Student: The target is a restriction endonuclease from a Clostridia bacterium, possibly just one domain: MELVYKGWPLALLIGVFLVIKVRSWRRQEKMMAAGLYEVDRMSKREFRDFCLLLLRRLGYKVKSSPAKKQWVHFVVEKEGRHIAVLTKHYRRNVSSRLVEKIARSAPLYGCQEALLITNRDYTLEAKELANSLGVDLWNRDRIIDLLLALRRQGK

The starting nanobody is: QVQLVESGGGLVQAGGSLRLSCAASGRTSDIISDGWFRQAPGKEREFVAVVTSGGIRIDYAHSVKGRFTISRDNAKNTVYLQMNSLKPEDTAVYYCAVRVRGEGLISTTYWGQGTQVTVSS

Structure prediction before any mutation:
């Protein structure tokens, strides 16, 4: 049933698809702009979604979003490398506790690498632990640098 | 600024062994891990093995566990992959990968050019 098979029903389906696609694109551009100028105003969910979009624009493929999101929000892949990602939208610097937790959790998700992303920065203790455990840390400045680089590439 | 030279690939009969080497040169003091990946024709590149520069953590893909051994010679900045009990399914281009820590606790992965491993039945 459902759709009458004449020219105008197909045209309506195409039109709805195009509207959905344009709205999705506009939402993504708004989110990328908010990441550049208003990242602190995002909710925790918005920040997580923004980080996922940022990673996709940088060429990462999303492999999974674990059901238990406490210490790993995404597993992403690039060039065969599997990376456990944790995002933290916070009002202060991220502590070494989170660095330890993602490092310990990454192997459980089949990941050889771990990445923390925050809208702020990291404590000295967190930076020292990340250096010893090989965890990558992206702070606000790194997010901004990546967004500006993507803009230069028209992405 | 890290250059990688892979060697040790070739043709071997099933059940045989090969030892791959990957020598790193340049700014090697900031290397935090070394790994091997492989890519068969028409397939995506896949993880094989990794070792941290301190040697504490070693991990293997399930398909090679028990047959392959990764090791590192820190004095020579060289990582090895000993491949035993080779199967035709192991046929691929094997790539050395090195993670290098940069400023800001961001790392970059450098890749070798790859070495062909062919396992005939």
């Amino acid at each position: 049933m459902e759709l009458v098979y004449k020219g105008w029903p197909l045209a309506l389906l195409i039109g709805v698809f195009l509207v959905i696609k344009v709205r999705s694109w506009r939402r993504q551009e708004k989110m990328m702009a908010a990441g550049l100028y208003e990242v602190d105003r995002m909710s925790k969910r918005e920040f997580r979604d923004f980080c996922l979009l940022l990673l996709r624009r940088l060429g990462y493929k999303v492999k999974s979003s674990p059901a238990k999101k406490q210490w790993v929000h995404f597993v992403v892949e690039k060039e065969g490398r599997h990376i456990a990602v944790l995002t933290k939208h916070y009002r202060r610097n991220v502590s070494s506790r989170l660095v330890e937790k993602i490092a310990r959790s990454a192997p459980l998700y089949g990941c050889q690498e771990a990445l923390l992303i925050t809208n702020r920065d990291y404590t000295l203790e967190a930076k020292e632990l990340a250096n010893s455990l090989g965890v990558d840390l992206w702070n606000r400045d790194r997010i901004i640098d990546l967004l500006l680089a993507l803009r230069r590439q028209g992405k | 600024q890290v250059q990688l030279v892979e060697s040790g690939g070739g043709l071997v009969q099933a059940g045989g062994s090969l030892r791959l080497s990957c020598a790193a040169s340049g700014r090697t003091s900031d290397i935090i891990s070394d790994g091997w990946f492989r890519q068969a024709p028409g397939k995506e590149r896949e993880f094989v093995a990794v070792v941290t520069s301190g040697g504490i953590r070693i991990d293997y893909a399930h398909s090679v566990k028990g047959r392959f051994t990764i090791s590192r010679d820190n004095a020579k900045n060289t990582v090895y992959l000993q491949m035993n009990s080779l199967k035709p399914e192991d046929t691929a281009v094997y790539y050395c990968a090195v993670r290098v820590r940069g400023e800001g606790l961001i790392s970059t992965t450098y890749w070798g050019q790859g070495t062909q491993v062919t396992v005939s039945s």

All structures and binding effects here are computed, not measured.

Judge E103P + T109V, numbering sequentially along the chain: does predicted binding drop?

Tutor: Yes, sharply, and no reliable pose emerges. In the binder's CDR3, Glu103 has no lasting target contact, while Thr109 rests against the target's Arg81. Proline may constrain the loop and valine removes a hydroxyl, but their effects can't be separated. The starting design remains the running best.

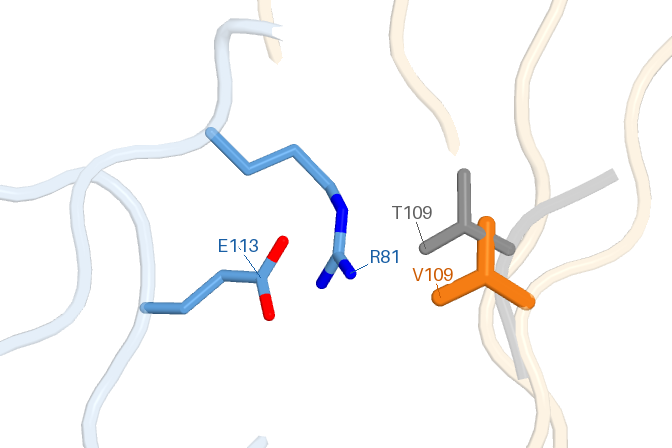
T109V beside target Arg81 and Glu113, with the old side chain gray, the new one orange and target residues blue. These views use one predicted model apiece and draw its polar contacts as dashes; only those that persist from model to model count as bonds in the text.

Student: Rate I106W + S107K as positive, negative or null for predicted affinity.

Tutor: Negative, most likely. Trp106 leans on the target's Arg142, as isoleucine does. Lys107 keeps a backbone hydrogen bond to target Asp136 and adds one to target Val135's backbone, but serine's side-chain bond to Asp136 disappears. The binder's Arg101 also loses its salt bridge to Asp136 and its bonds to the target backbone. The larger side chains may disrupt this polar network.

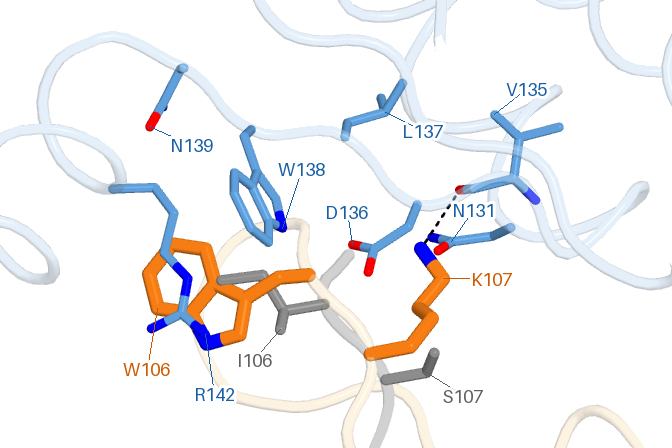
I106W + S107K near target Val135, Asp136, Trp138 and Arg142.

Student: Would D59R + R99L make the binder better?

Tutor: Probably not; it looks far worse, with no dependable model of the complex. Asp59 in CDR2 has no regular target contact. Arg99 in CDR3, however, forms salt bridges with the target's Glu113 and Asp136 and hydrogen-bonds to its Gly134 backbone. Leucine's side chain can do neither, a plausible cause, though the charge reversal at 59 could contribute.

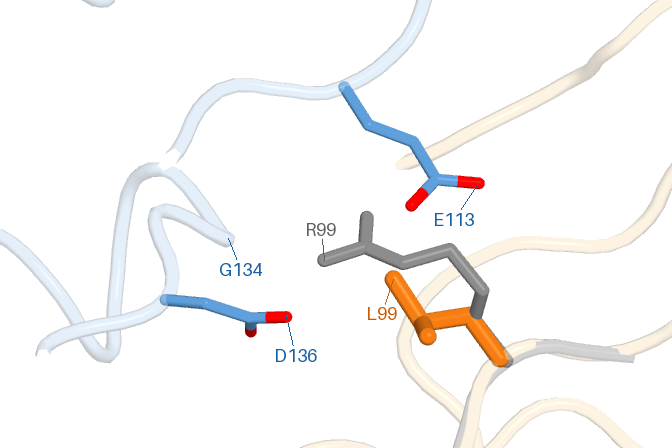
R99L overlaid on the earlier pose, beside target Glu113, Gly134 and Asp136.

Student: Does R99I + L105F compromise predicted binding relative to the running best?

Tutor: Yes, severely, and the binder's placement becomes uncertain. Isoleucine removes Arg99's charge from an acidic spot. Leu105, also in CDR3, nestles against the target's Lys127, Asn131 and Leu137, with a backbone-to-backbone hydrogen bond to Leu137. Phenylalanine keeps that side chain hydrophobic, but this pair can't tell us whether its ring fits.

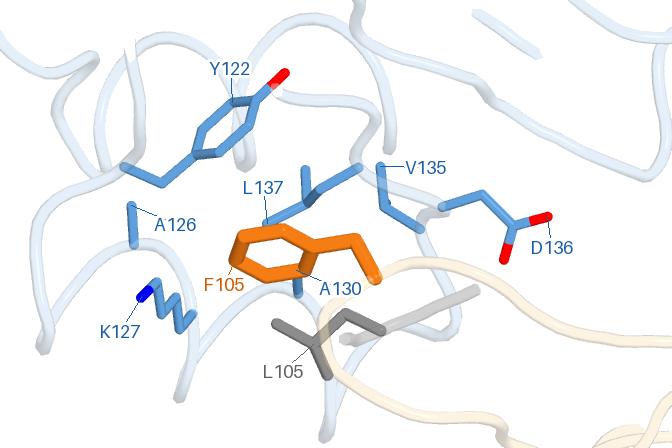
L105F overlaid on the earlier pose, near target Tyr122, Lys127, Ala130 and Leu137.

Student: Judge R57K + R99Y: does binding to the target drop?

Tutor: Yes, the prediction falls steeply and offers no trustworthy pose. Arg57 in CDR2 only grazes the target's Pro107, Cys111 and Gln112, and lysine preserves its charge. Tyrosine at 99 can hydrogen-bond but can't form salt bridges, so I suspect that mutation more.

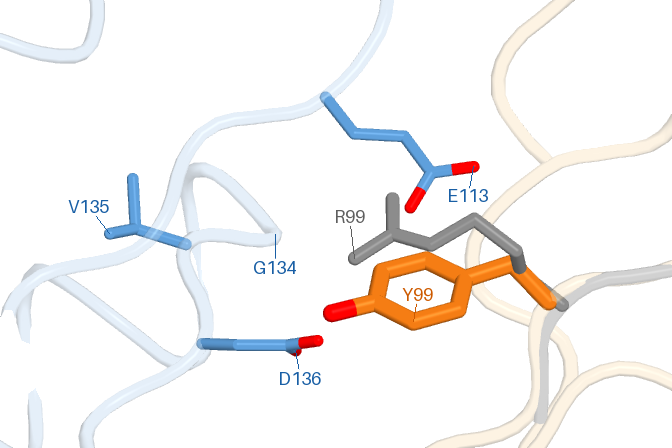
R99Y overlaid on the earlier pose, beside target Glu113, Gly134, Val135 and Asp136.

Student: Rate R57L + T109N for affinity.

Tutor: Strongly negative, most likely, with no convincing pose. Leucine removes a charge at the interface's edge, and asparagine replaces the branched threonine lying against target Arg81. These modest contacts don't explain so large a loss.

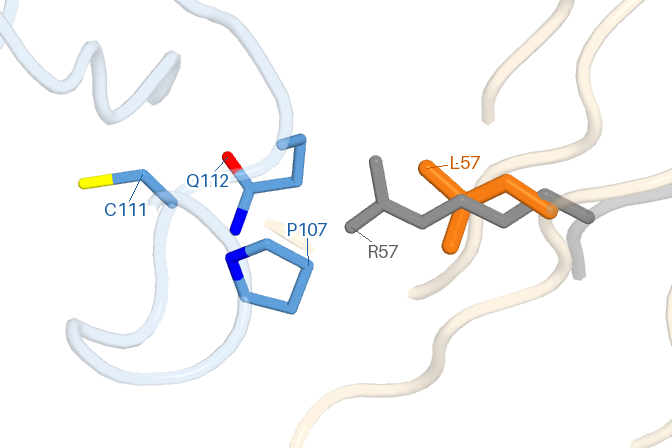
R57L near target Pro107, Cys111 and Gln112.

Student: Would V50Y + R101D make the binder better?

Tutor: Probably not; it looks worse. In CDR2, Val50 has no steady contact, whereas Tyr50 touches the target's Gln112 and hydrogen-bonds to its backbone. But in CDR3, Arg101 bonds to the backbone of target Ala130 and Val135 and pairs with Asp136, while Asp101 merely brushes target Asn131. A short acidic side chain suits neither backbone carbonyls nor another acid, which may outweigh any gain from tyrosine.

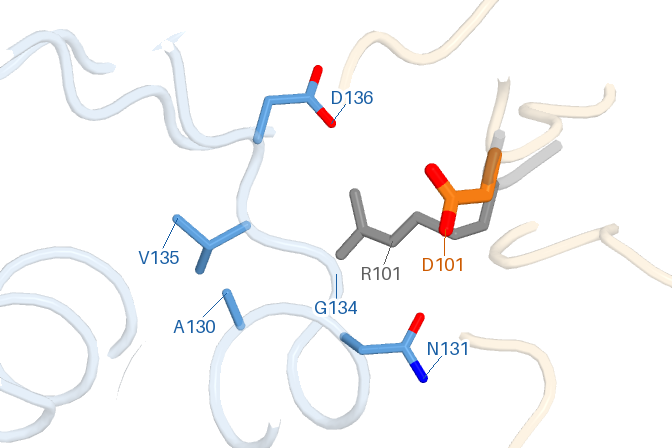
R101D near target Ala130, Asn131, Val135 and Asp136.

Student: Does R57S + L105T compromise binding relative to the running best?

Tutor: Yes, heavily in the prediction, which settles on no clear pose. Serine gives up Arg57's reach and charge. Threonine is smaller and more polar than Leu105 and may cover target Lys127 and Leu137 poorly, though neither mutation is tested alone.

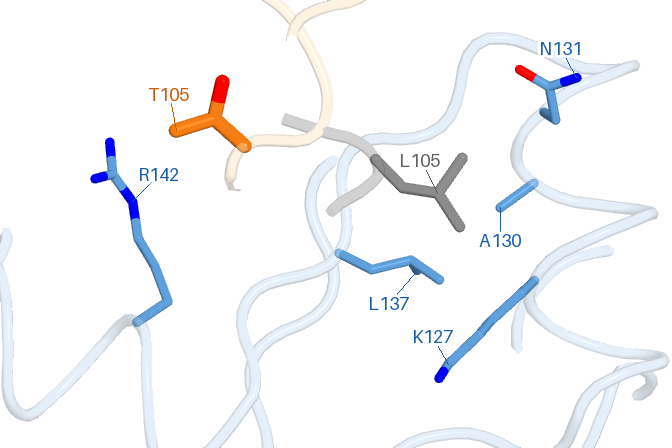
L105T overlaid on the earlier pose, near target Lys127, Asn131 and Leu137.

Student: Judge T52Q + I106M: does predicted binding drop?

Tutor: No, it climbs. Met106 keeps isoleucine's contact with the target's Arg142 and also reaches its Trp138, perhaps because a flexible, unbranched chain fits that surface better. In CDR2, Gln52 lightly touches target Gln112, where threonine makes no steady contact. The binder's Ile32 slips away from target Gly134. Either mutation could supply the gain, and both carry forward in the new running best.

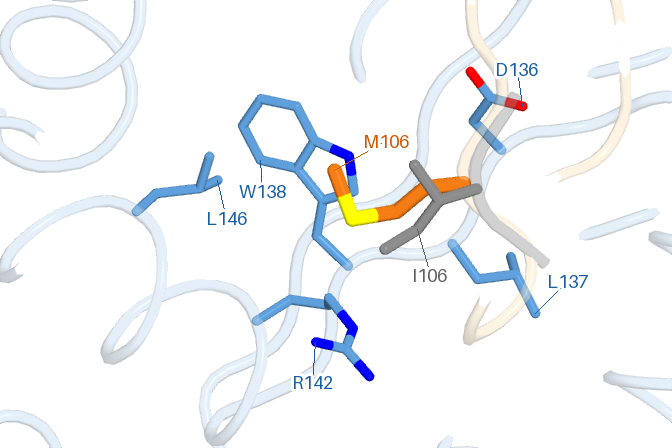
I106M near target Trp138, Arg142 and Leu146.

Student: Rate I32L + L105Y for predicted affinity.

Tutor: Positive, most likely. Leu32 in CDR1 restores close contact with the target's Gly134. Tyr105 keeps leucine's contacts with target Lys127, Asn131 and Leu137, including the backbone bond, and the binder's Met106 now reaches target Leu146. A broad ring with a polar tip may suit this partly polar patch, although the credit can't be divided. Both mutations join the running best.

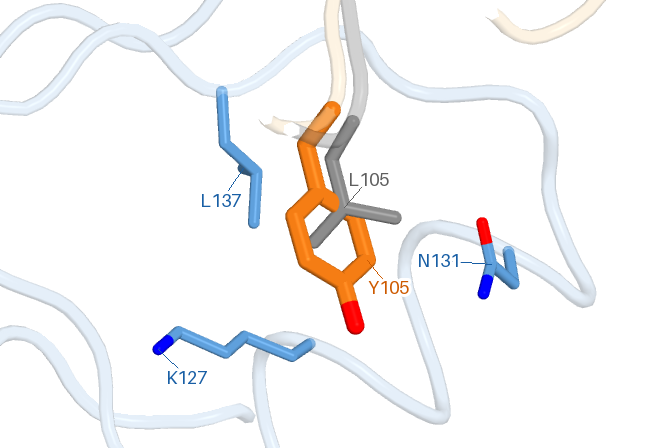
L105Y beside target Lys127, Asn131 and Leu137.

Student: Would R99Y + R101Y make the binder better?

Tutor: Probably not; it looks far worse and lacks a credible pose. In the running best, both arginines form salt bridges with the target's Asp136 and bond to nearby backbone, and Arg101 also bonds to target Asn131. Tyrosines would leave that aspartate without these positive partners.

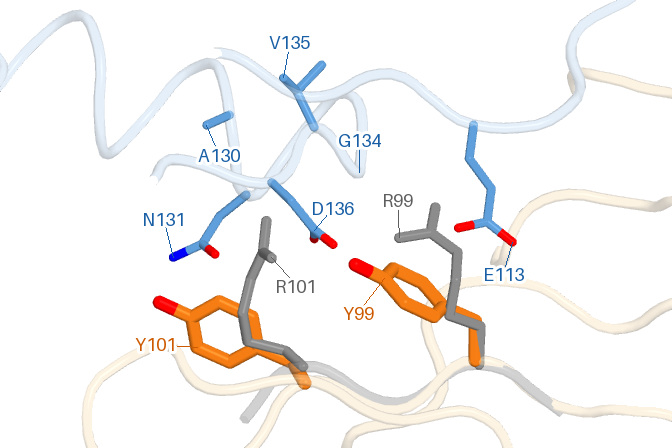
R99Y + R101Y overlaid on the earlier pose, near target Glu113, Asn131, Gly134 and Asp136.

Student: Does R101K + Y105I compromise predicted binding relative to the running best?

Tutor: Yes, greatly. Lys101 still hydrogen-bonds to the target's Asn131, but loses the Asp136 salt bridge and the backbone bonds to Ala130 and Val135. Charge alone seems insufficient; arginine's forked tip can serve several partners at once. Meanwhile, Ile105 touches only target Leu137 and no longer bonds to its backbone. Both losses may matter.

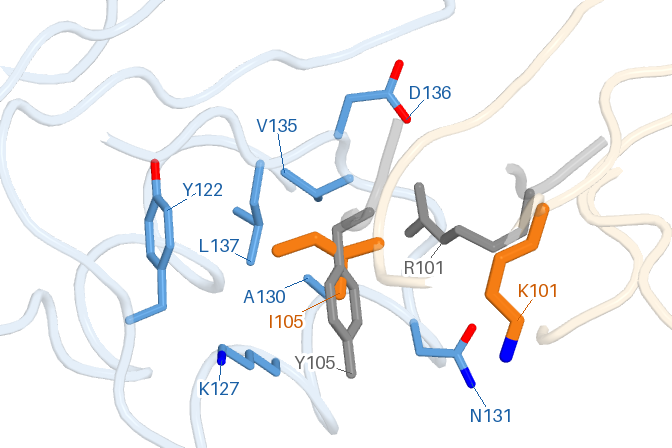
R101K + Y105I near target Lys127, Asn131, Asp136 and Leu137.

Student: Judge Y105F + S107I: does binding to the target drop?

Tutor: Yes, a large drop is predicted. Phe105 still touches the target's Lys127 and Leu137, but trades Asn131 for Tyr122 and Asn139 and loses the backbone bond. Ile107 sits against target Asp136 with no hydroxyl to replace serine's hydrogen bond. The binder's Leu32 also loses target Gly134. The loop may be seated differently, through either mutation.

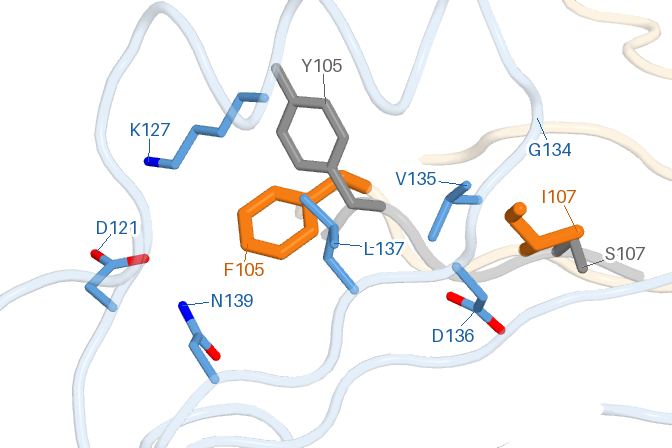
Y105F + S107I near target Lys127, Asp136, Leu137 and Asn139.

Student: Rate S53D + R99S for affinity.

Tutor: Very negative, most likely, and the pose is unresolved. Ser53 in CDR2 has no consistent target contact. Serine at 99 is neutral and probably too short to span target Glu113, Gly134 and Asp136 as arginine does. The added negative charge at 53 may also play a part.

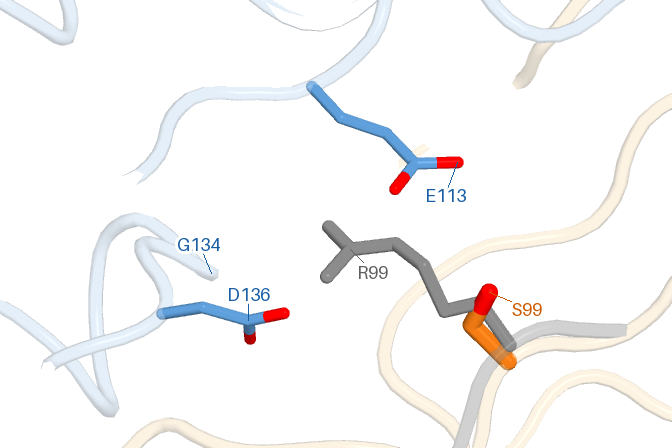
R99S overlaid on the earlier pose, beside target Glu113, Gly134 and Asp136.

Student: Would R57K + Y105H make the binder better?

Tutor: Probably not; it looks far worse. In the running best, Arg57 hydrogen-bonds to the backbone of target Leu133, whereas Lys57 finds no stable partner. His105 keeps target Lys127, Leu137 and the backbone bond but loses Asn131, which the binder's Arg101 now lies against. The binder's Met106 loses target Leu146. Several small losses may add up.

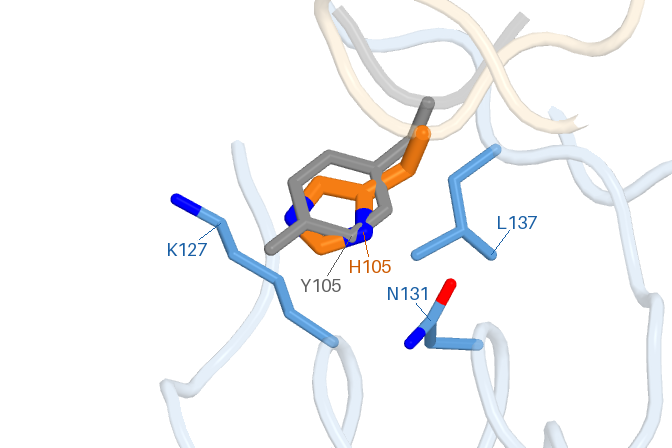
Y105H beside target Lys127, Asn131 and Leu137.

Student: Does R57Y + R99T compromise predicted binding relative to the running best?

Tutor: Yes, by a wide margin, with no pose to rely on. Tyrosine replaces the arginine bonded to target Leu133, and threonine cannot reproduce Arg99's salt bridge to target Asp136. Every replacement of Arg99 leaves the pose uncertain, which suggests it anchors the interface, although each comes with a second mutation.

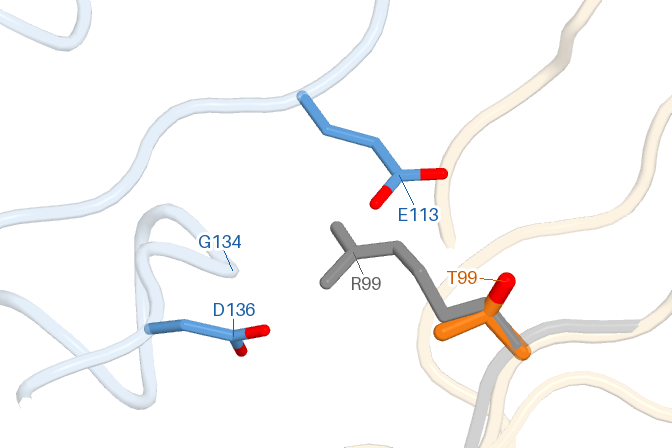
R99T overlaid on the earlier pose, beside target Glu113, Gly134 and Asp136.

Student: Which design is best overall?

Tutor: The one carrying I32L + T52Q + L105Y + I106M, with a confidently modelled interface and far better predicted binding than the start. Its sequence is: QVQLVESGGGLVQAGGSLRLSCAASGRTSDILSDGWFRQAPGKEREFVAVVQSGGIRIDYAHSVKGRFTISRDNAKNTVYLQMNSLKPEDTAVYYCAVRVRGEGYMSTTYWGQGTQVTVSS

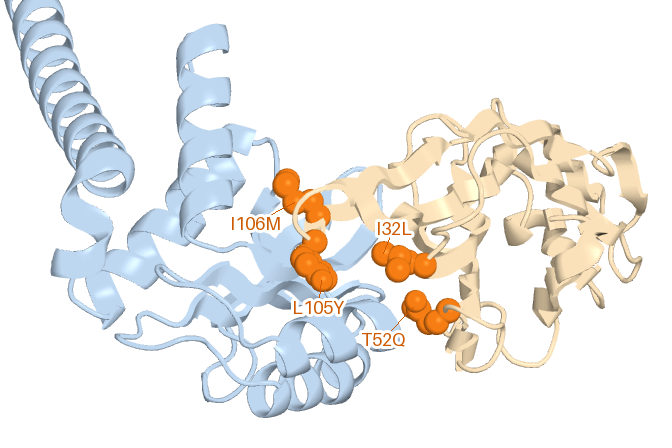
The final complex, with the target pale blue, the binder pale orange and side chains that differ from the start as orange spheres.

Student: What does this target want from a binder?

Tutor: The predictions favor a CDR3 built around the target's Asp136: arginines at binder positions 99 and 101 for salt bridges and backbone hydrogen bonds, and a small hydrogen-bonding serine at 107. Alongside, they favor Tyr105 against target Lys127, Asn131 and Leu137, with its backbone bond intact, and flexible, hydrophobic Met106 across target Trp138, Arg142 and Leu146.

Around that core, the binder's Leu32 covers target Gly134, Gln52 and Arg57 bond to the backbone of target Gln112 and Leu133, and Thr109 rests on target Arg81. Framework residues Phe37, Glu44, Arg45, Phe47 and Trp111, never varied here, engage the target's Lys61, Glu79 to Arg81, and Gln112.

Because mutations come in pairs, individual preferences remain inferences. Still, the predictions argue against replacing Arg57, Arg99 or Arg101, even with lysine at 57 or 101, against bulky residues at 107, and against residues at 105 that give up contact with target Asn131 or the backbone bond to target Leu137.